# Reshaping a minibinder against Corynebacterium TsaE

The target is the tRNA threonylcarbamoyladenosine biosynthesis protein TsaE from Corynebacterium: MSAQEPFVAPSGELNLATAAEMRTAGESLGGLLAAGDVVVLTGALGAGKTTLTQGIATGMGVRGRTQSPTFTIVREHKAGAPGRPGLLHMDAYRLLGENVHDAAELPREVVLDTLESLDLDADLDDRVLVAEWGRGVVESLATEGSRVLDVEIDRGTGGGNGDVNEVTETTPEEEPRVLRWRWSRA

We start from this 89-residue minibinder: SSKEKKEALKKALEETLEIFGKPKITEKDIEKYKKIVEGLKKYADIDEKIEKQLIENMKNVAKAKAEGDIEGIGKYIMLTIVIFMRLAN

A model of the two together, with the target as the first chain:
């Protein structure tokens, strides 16, 4: 019997205790996504957006475990089979770097990588788009007829983070998260 | 041709990214961008809605930079890149 698929509901929330559970949630979501869908991920740095995206890619069956270059803004994962969508992953943090307040210009490598994104052979509407840091412009990312999923990842409540001033190990993979989602109509 | 369209879009996107990269985006920069977008109409299907979105995105990047809104800067740059990618197809 298949596990229950939570993301079929119009909205909801998951309490995820571990990074493995985050990946599993991503795999479930990836199995539901279709060409033209847009997923907007919101959450602080380290909240699990990349872990969820890795799960999504796995659930979609896309190819590519190639490590992204440091300056890649748009990462393409090609479809795993004919008729299946590929994945475009956009990460605004890579556009801006750590020094955006002090930067005079975008690095040349970022510019060149971005220009190469226009050489992609398939229509953007033939892929799933996952955009990190895109909260608040969901309608601007979608085309008519496309579904948009807004996903927010926050730190949950639970044990493991209560003690300050300890020199003990902290394991972010064990820190609970709350994942909230909502489907929008295009 | 499709090749001419992609070359025009790449040149325009490069110029767009140069503007995005400035520490401050001025009204002169906005006027330059409007001319870039107008010139693209020869090569790509840019209706009034798309043109408005492109100009508003640049204005929003300018505002976000002035306010130190890092998320806003990245958001509107991403939206612009998506529009360029759609135009290239």
């Amino acid at each position: 019997m298949s596990a229950q698929e939570p993301f079929v509901a119009p909205s909801g929330e998951l309490n995820l205790a571990t990074a493995a559970e985050m990946r599993t949630a991503g795999e479930s979501l990836g199995g539901l996504l279709a060409a033209g869908d847009v997923v907007v991920l919101t959450g602080a740095l380290g909240a699990g957006k990349t872990t969820l995206t890795q799960g999504i890619a796995t659930g979609m069956g896309v190819r590519g475990r190639t490590q992204s270059p440091t300056f890649t803004i748009v990462r393409e994962h090609k479809a795993g089979a004919p008729g299946r969508p590929g994945l475009l992953h956009m990460d605004a943090y890579r556009l801006l770097g750590e020094n955006v307040h002090d930067a005079a210009e975008l690095p040349r490598e970022v510019v060149l990588d971005t220009l190469e994104s226009l050489d992609l052979d398939a229509d953007l509407d033939d892929r799933v788009l996952v955009a990190e840091w895109g909260r608040g412009v969901v309608e601007s990312l979608a085309t008519e007829g496309s579904r948009v999923l807004d996903v927010e990842i926050d730190r949950g409540t639970g044990g493991g983070n209560g003690d300050v001033n300890e020199v003990t190990e902290t394991t972010p993979e064990e820190e609970p998260r709350v994942l909230r989602w909502r489907w929008s109509r295009a | 041709s499709s090749k001419e369209k992609k070359e025009a879009l790449k040149k325009a996107l490069e110029e767009t990214l140069e503007i995005f990269g400035k520490p401050k985006i001025t009204e002169k920069d906005i006027e330059k961008y409007k001319k870039i977008v107008e010139g693209l109409k020869k090569y790509a299907d840019i209706d009034e809605k798309i043109e408005k979105q492109l100009i508003e995105n640049m204005k929003n990047v300018a505002k976000a930079k002035a306010e130190g809104d890092i998320e806003g800067i990245g958001k509107y740059i991403m939206l612009t890149i998506v529009i360029f990618m759609r135009l290239a197809n």

The site is largely hydrophobic. The binder's first helix lies against the target's Leu106, Val111, Leu115 and Leu118, with a salt bridge to the target's Asp119. The binder's fourth helix crosses a surface that includes the target's Met90, Leu96, Val137 and Leu141.

Every structure and every change in binding described here is computed, not measured. Each mutant is built on the working design, the best so far, and all replacements are in the binder.

## 1. K10F and L17I

Relative to the working design, K10F with L17I is predicted to bind worse. The binder's Lys10 normally rests on the target's Leu118 and pairs with its Asp119, a salt bridge that phenylalanine cannot form. Isoleucine, branching closer to the backbone, may fit less well where binder Leu17 meets target Leu106, Val111 and Thr114. The mutant cannot be placed reliably, so these explanations remain guesses.

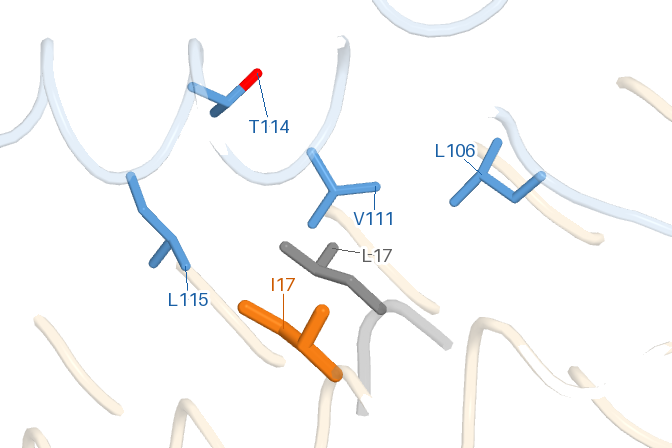
L17I near target Leu106, Val111, Thr114 and Leu115, with the old side chain gray, the new one orange and target residues blue. The close-ups each come from a single predicted structure, whose polar contacts are dashed; the text follows the consensus of the predictions, so the two can differ.

## 2. E71R and N89H

Against the target, the E71R and N89H mutant is predicted to perform on par with the working design. The binder's Arg71 rests on target Trp133, which the glutamate only grazed. Binder position 89 moves its backbone-directed hydrogen bond from target Ala122 to Leu124. As the binder shifts, its Glu18 gains a salt bridge to target Arg108, while its Lys10 loses the one to target Asp119. Gains and losses may cancel, and we keep neither replacement.

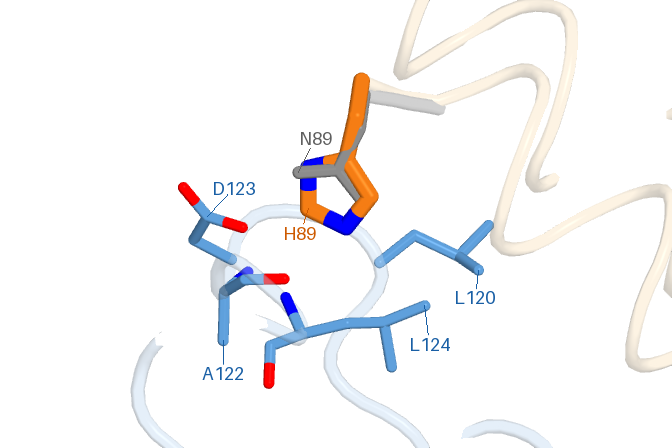
N89H near target Ala122, Asp123 and Leu124, with the old binder laid onto the new pose.

## 3. N60Q and V82Y

In our computational screen, N60Q with V82Y is predicted to strengthen binding. The binder's Val82, in helix 4, reaches only target Met90. Tyrosine keeps that contact and extends to target Leu129 and Leu141, suggesting that the ring fills hydrophobic space left empty by valine. Binder position 60 has no lasting target contact in either form, so tyrosine is the likelier cause, though it is not tested alone. Both replacements enter the working design.

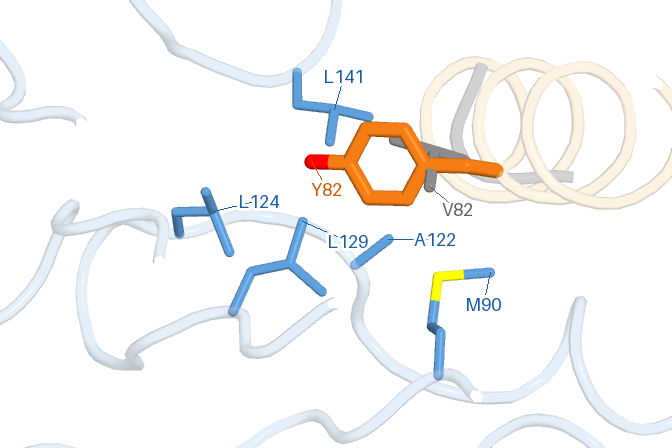
V82Y among target Met90, Leu124, Leu129 and Leu141.

## 4. K6V and M78V

For K6V with M78V, the prediction is a large setback. The binder's Met78 spans target Met90, Ala92 and Trp133, whereas the shorter valine retains only Met90. In helix 1, binder Val6 gives up the lysine's salt bridge to target Asp119. The pose shifts, and binder Lys10 loses that aspartate too. Lost reach and lost charge could both contribute.

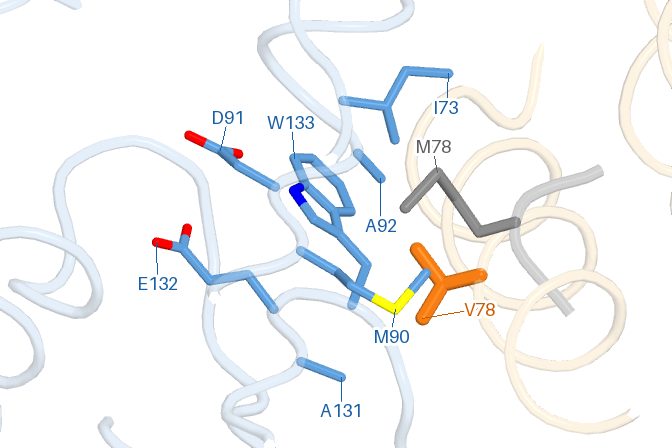
M78V near target Met90, Ala92 and Trp133.

## 5. K10Q and R86H

Compared with the working design, K10Q with R86H is expected to bind worse. The binder's neutral Gln10 touches target Leu120, giving up the lysine's contacts with target Leu118 and Asp119. At the end of helix 4, binder His86 leans on target Leu124 but lacks the arginine's hydrogen bond to the backbone of target Ala122. The binder shifts, and a new salt bridge from its Lys6 to target Asp121 apparently does not make up the difference.

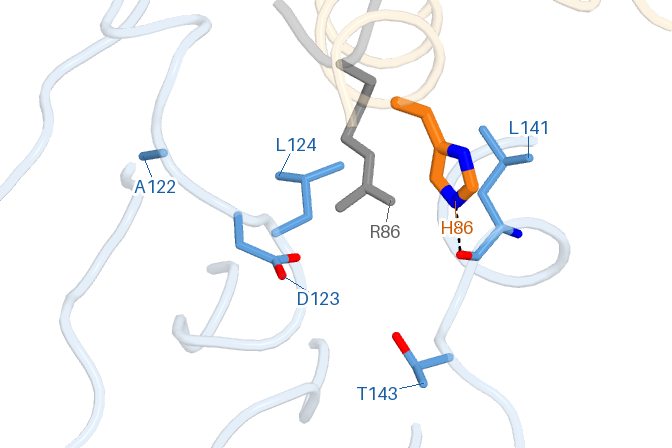
R86H near target Ala122, Asp123 and Leu124.

## 6. Y82F and M85K

The Y82F and M85K mutant is predicted to perform far worse than the working design. The binder's Met85 sits among the target's Val74, Ser117, Leu118, Leu120 and Ala122. Lysine would put a charge in this mostly nonpolar pocket, which is probably costly, while Y82F removes only a hydroxyl. With no dependable model of this complex, though, we cannot assign the blame.

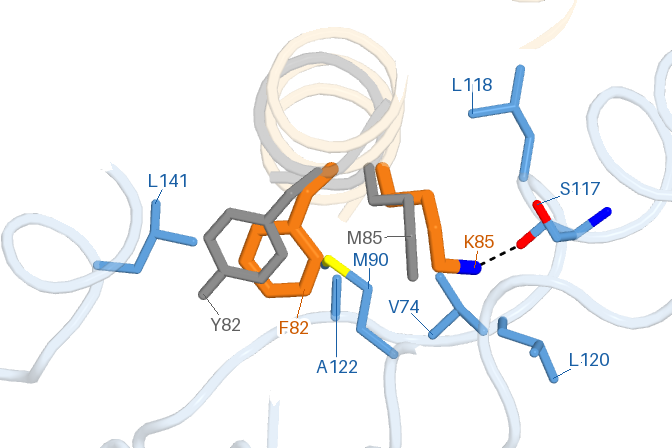
M85K and Y82F near target Val74, Met90, Leu118 and Leu141.

## 7. K11E and L79I

Our calculations predict that K11E with L79I strengthens binding. The binder's Leu79 touches target Val137, and isoleucine adds target Trp133. The binder's Tyr82 now meets that tryptophan as well, so a change of shape at equal size seems to tighten this hydrophobic cluster. Binder position 11 has no persistent target contact, though its charge reversal could matter indirectly. We carry both replacements forward.

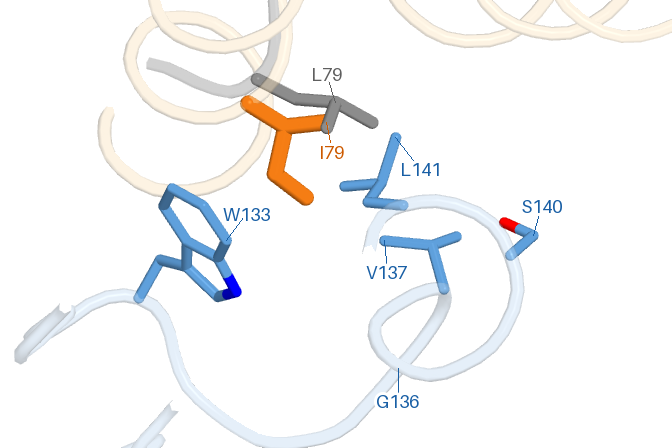
L79I beside target Trp133, Val137 and Leu141.

## 8. L13N and R86L

The computed verdict on L13N with R86L is a large setback. The binder's Leu13 lies against target Leu115 and Leu118, which the smaller, polar asparagine hardly reaches. Binder Leu86 does make contact with target Leu124 and Leu141, where the arginine here only brushed Leu141 and Thr143. But the pose shifts, and binder Lys10 and Glu14 lose their salt bridges to target Asp119 and Arg108. A loosened first helix is a plausible explanation.

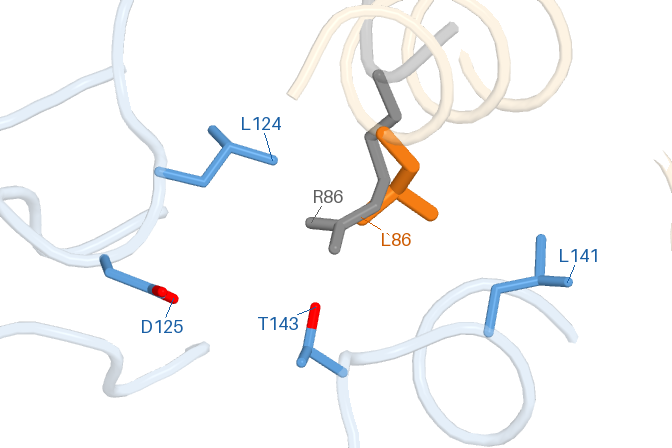
R86L near target Leu124, Asp125, Leu141 and Thr143.

## 9. S2K and F20M

Relative to the working design, S2K with F20M is predicted to bind better. Both positions lie in the binder's first helix, and neither holds a steady contact with the target before or after. Binder Lys10 gains a contact with target Leu115, so the helix may sit a little differently, but the contacts do not really explain the result. Both replacements join the working design.

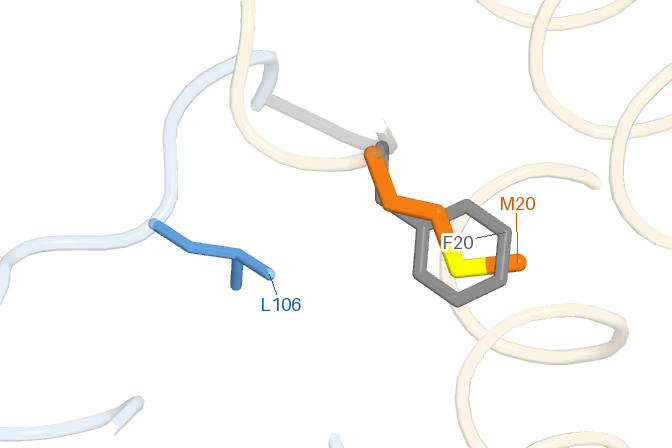
F20M shown with target Leu106.

## 10. E71K and F84Y

Against the target, the E71K and F84Y mutant is predicted to fare far worse than the working design. The binder's Glu71 has a backbone hydrogen bond with target Tyr93, and lysine retains only a packing contact. Binder position 84 stays marginal with either ring. Farther away, binder Lys10 loses target Leu115, Leu118 and Asp119. Since arginine at binder position 71 was tolerated in mutant 2, positive charge alone is an unconvincing explanation.

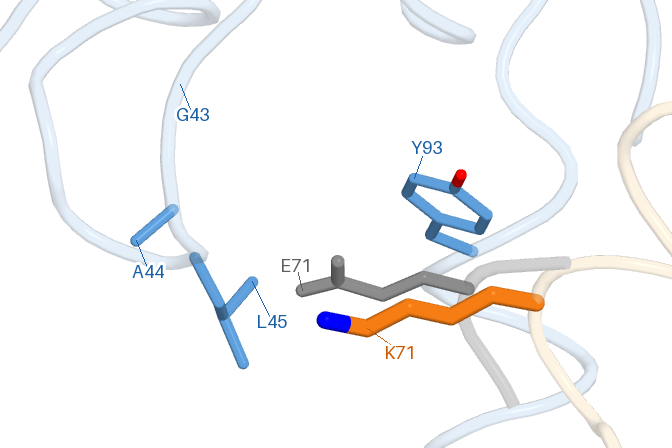
E71K near target Gly43, Ala44 and Tyr93.

## 11. K10I and E14W

In the computational screen, K10I with E14W is predicted to weaken binding. The binder's Trp14 keeps target Leu115 and adds Leu112, but gives up the glutamate's salt bridge to target Arg108. Binder Ile10 touches target Leu120 in place of Leu115, Leu118 and Asp119. Lysine and glutamate each offer a hydrocarbon stem and a charged tip, which seems to suit this mixed surface better than hydrophobic bulk.

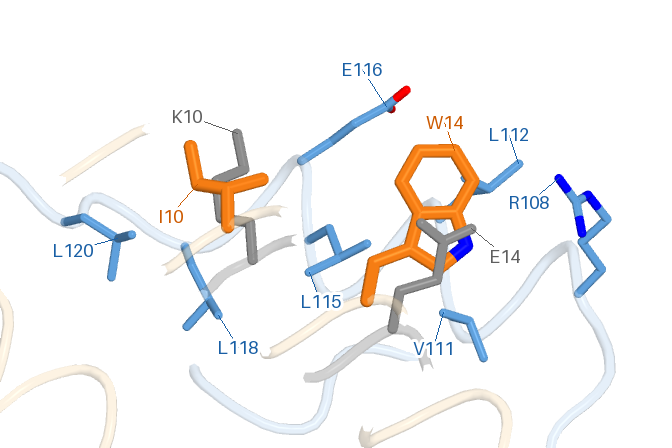
E14W and K10I near target Arg108, Leu112, Leu115, Leu118 and Leu120.

## 12. Q53Y and G68F

For Q53Y with G68F, the modelled result is a large setback. Locally, binder Tyr53 in helix 3 looks attractive: where glutamine skimmed target Val137, it contacts Val137 and Leu141 and hydrogen bonds to target Ser140. Binder position 68 stays off the interface, but replacing a loop glycine may strain the backbone. Binder Lys10 again loses target Leu115, Leu118 and Asp119. New contacts in one place can come with losses in another.

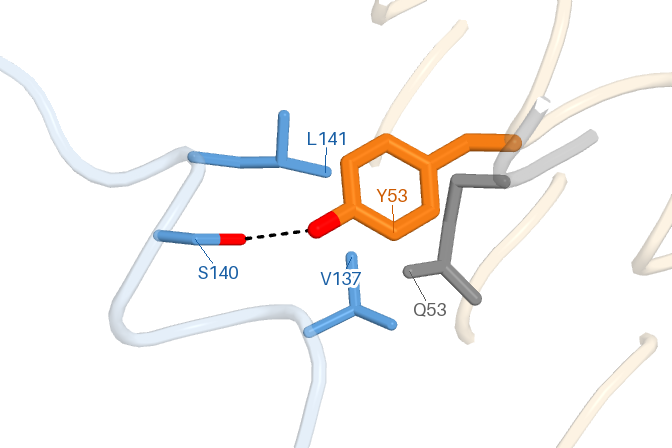
Q53Y beside target Val137, Ser140 and Leu141.

## 13. G21F and K65S

Compared with the working design, G21F with K65S is expected to bind far worse. The binder's Gly21 sits at the edge of the target loop from Ala104 to Leu106, while phenylalanine reaches to target Val110 and Val111. Binder Ser65 loses the lysine's hydrogen bond to the backbone of target Ala104. The pose shifts and binder Lys10 leaves its usual partners, perhaps because the new ring needs more room than is available.

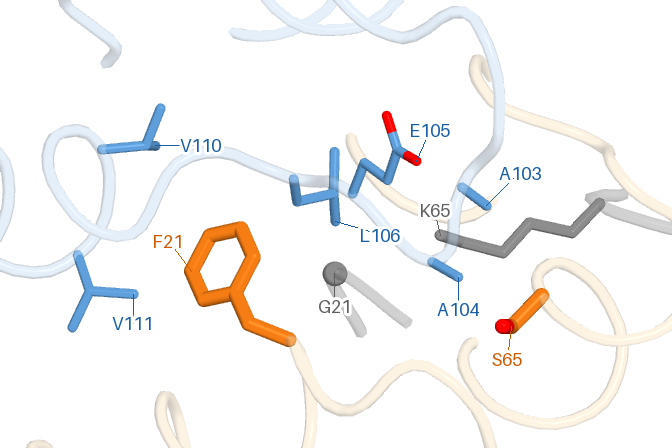
G21F and K65S near target Ala104, Leu106, Val110 and Val111.

## 14. L17H and K75D

The L17H and K75D mutant is predicted to perform far worse than the working design. The binder's His17 gains a hydrogen bond to target Thr114 but loses the leucine's contact with target Leu106. Binder Asp75 keeps the lysine's contact with target Trp133 and its hydrogen bond to the Arg135 backbone, adding one to the backbone of target Gly134. Shedding water from these polar groups may cost more than the bonds repay, but the contacts alone do not explain so large a drop.

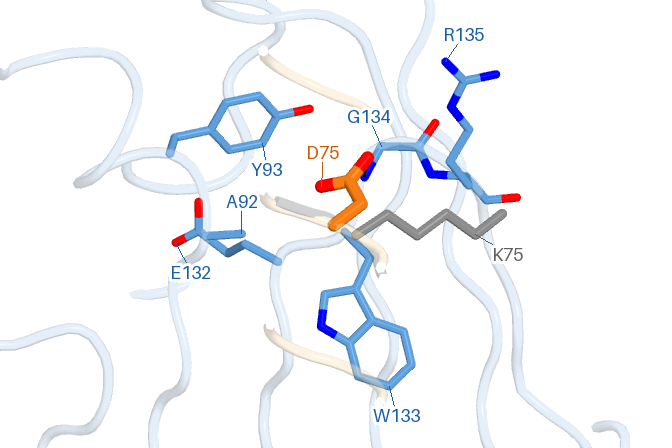
K75D beside target Trp133, Gly134 and Arg135.

## 15. I73A and A88V

Our calculations predict that I73A with A88V greatly weakens binding. The binder's Ile73 covers target Leu96, and alanine is too short to do so. Binder Val88 meets target Leu118 just as alanine did, adding bulk without a new partner. Elsewhere, binder Ile81 loses target Met90 and binder Met85 loses target Leu124. A gap at one end of helix 4, crowding at the other, or both may be responsible.

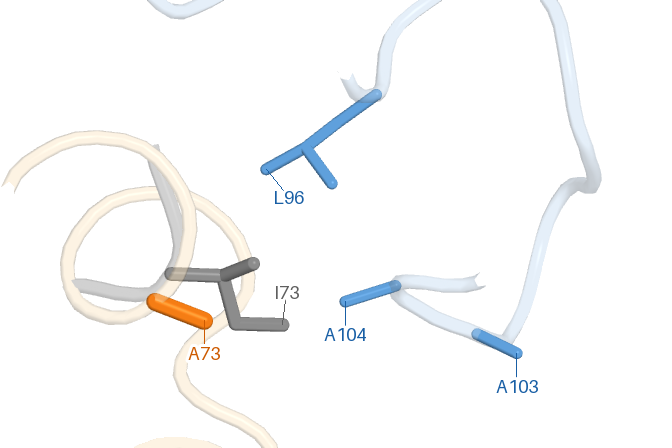
I73A near target Leu96, Ala103 and Ala104.

## What this target wants from a binder

The best design overall is mutant 9, carrying S2K, K11E, F20M, N60Q, L79I and V82Y. Its modelled interface is confident, and it is predicted to bind far better than the starting design.

Its sequence is: SKKEKKEALKEALEETLEIMGKPKITEKDIEKYKKIVEGLKKYADIDEKIEKQLIENMKQVAKAKAEGDIEGIGKYIMITIYIFMRLAN

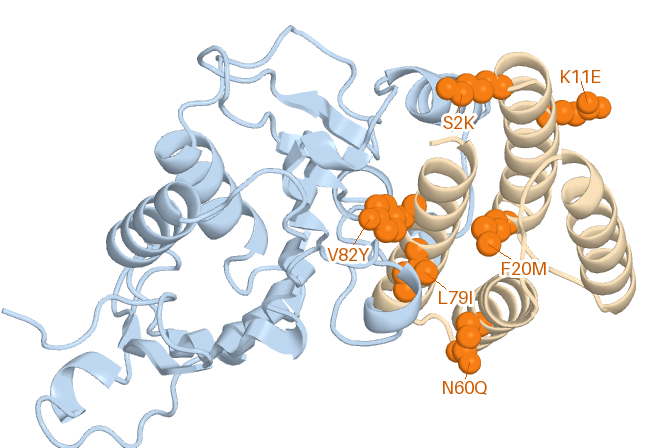
The final complex, with the target pale blue, the binder pale orange and side chains that differ from the start as orange spheres.

The predictions favor a hydrophobic face on the binder's fourth helix. Its Met78, Ile79 and Tyr82 provide length, branching and an aromatic ring around the target's Met90, Trp133, Val137 and Leu141. Binder Met85 fills the pocket by target Val74 and Leu118, and binder Ile73 covers target Leu96.

On the binder's first helix, they favor leucines at 13 and 17, facing the target's Leu106, Val111, Leu115 and Leu118. Long, charged side chains border the interface: binder Lys10 pairs with target Asp119, binder Glu14 and Glu18 with target Arg108, and binder Arg86 with target Asp125. Many of the poorer mutants lose the Lys10 salt bridge, although mutant 2 loses it without a net predicted cost.

Because the replacements come in pairs, the lessons for individual positions remain inferences. With that caution, the predictions argue against shortening the hydrophobic side chains at binder positions 73 and 78, putting polar or charged groups at 13, 17 or 85, removing the charges at 10 and 14, and swapping glycines 21 and 68 for large rings.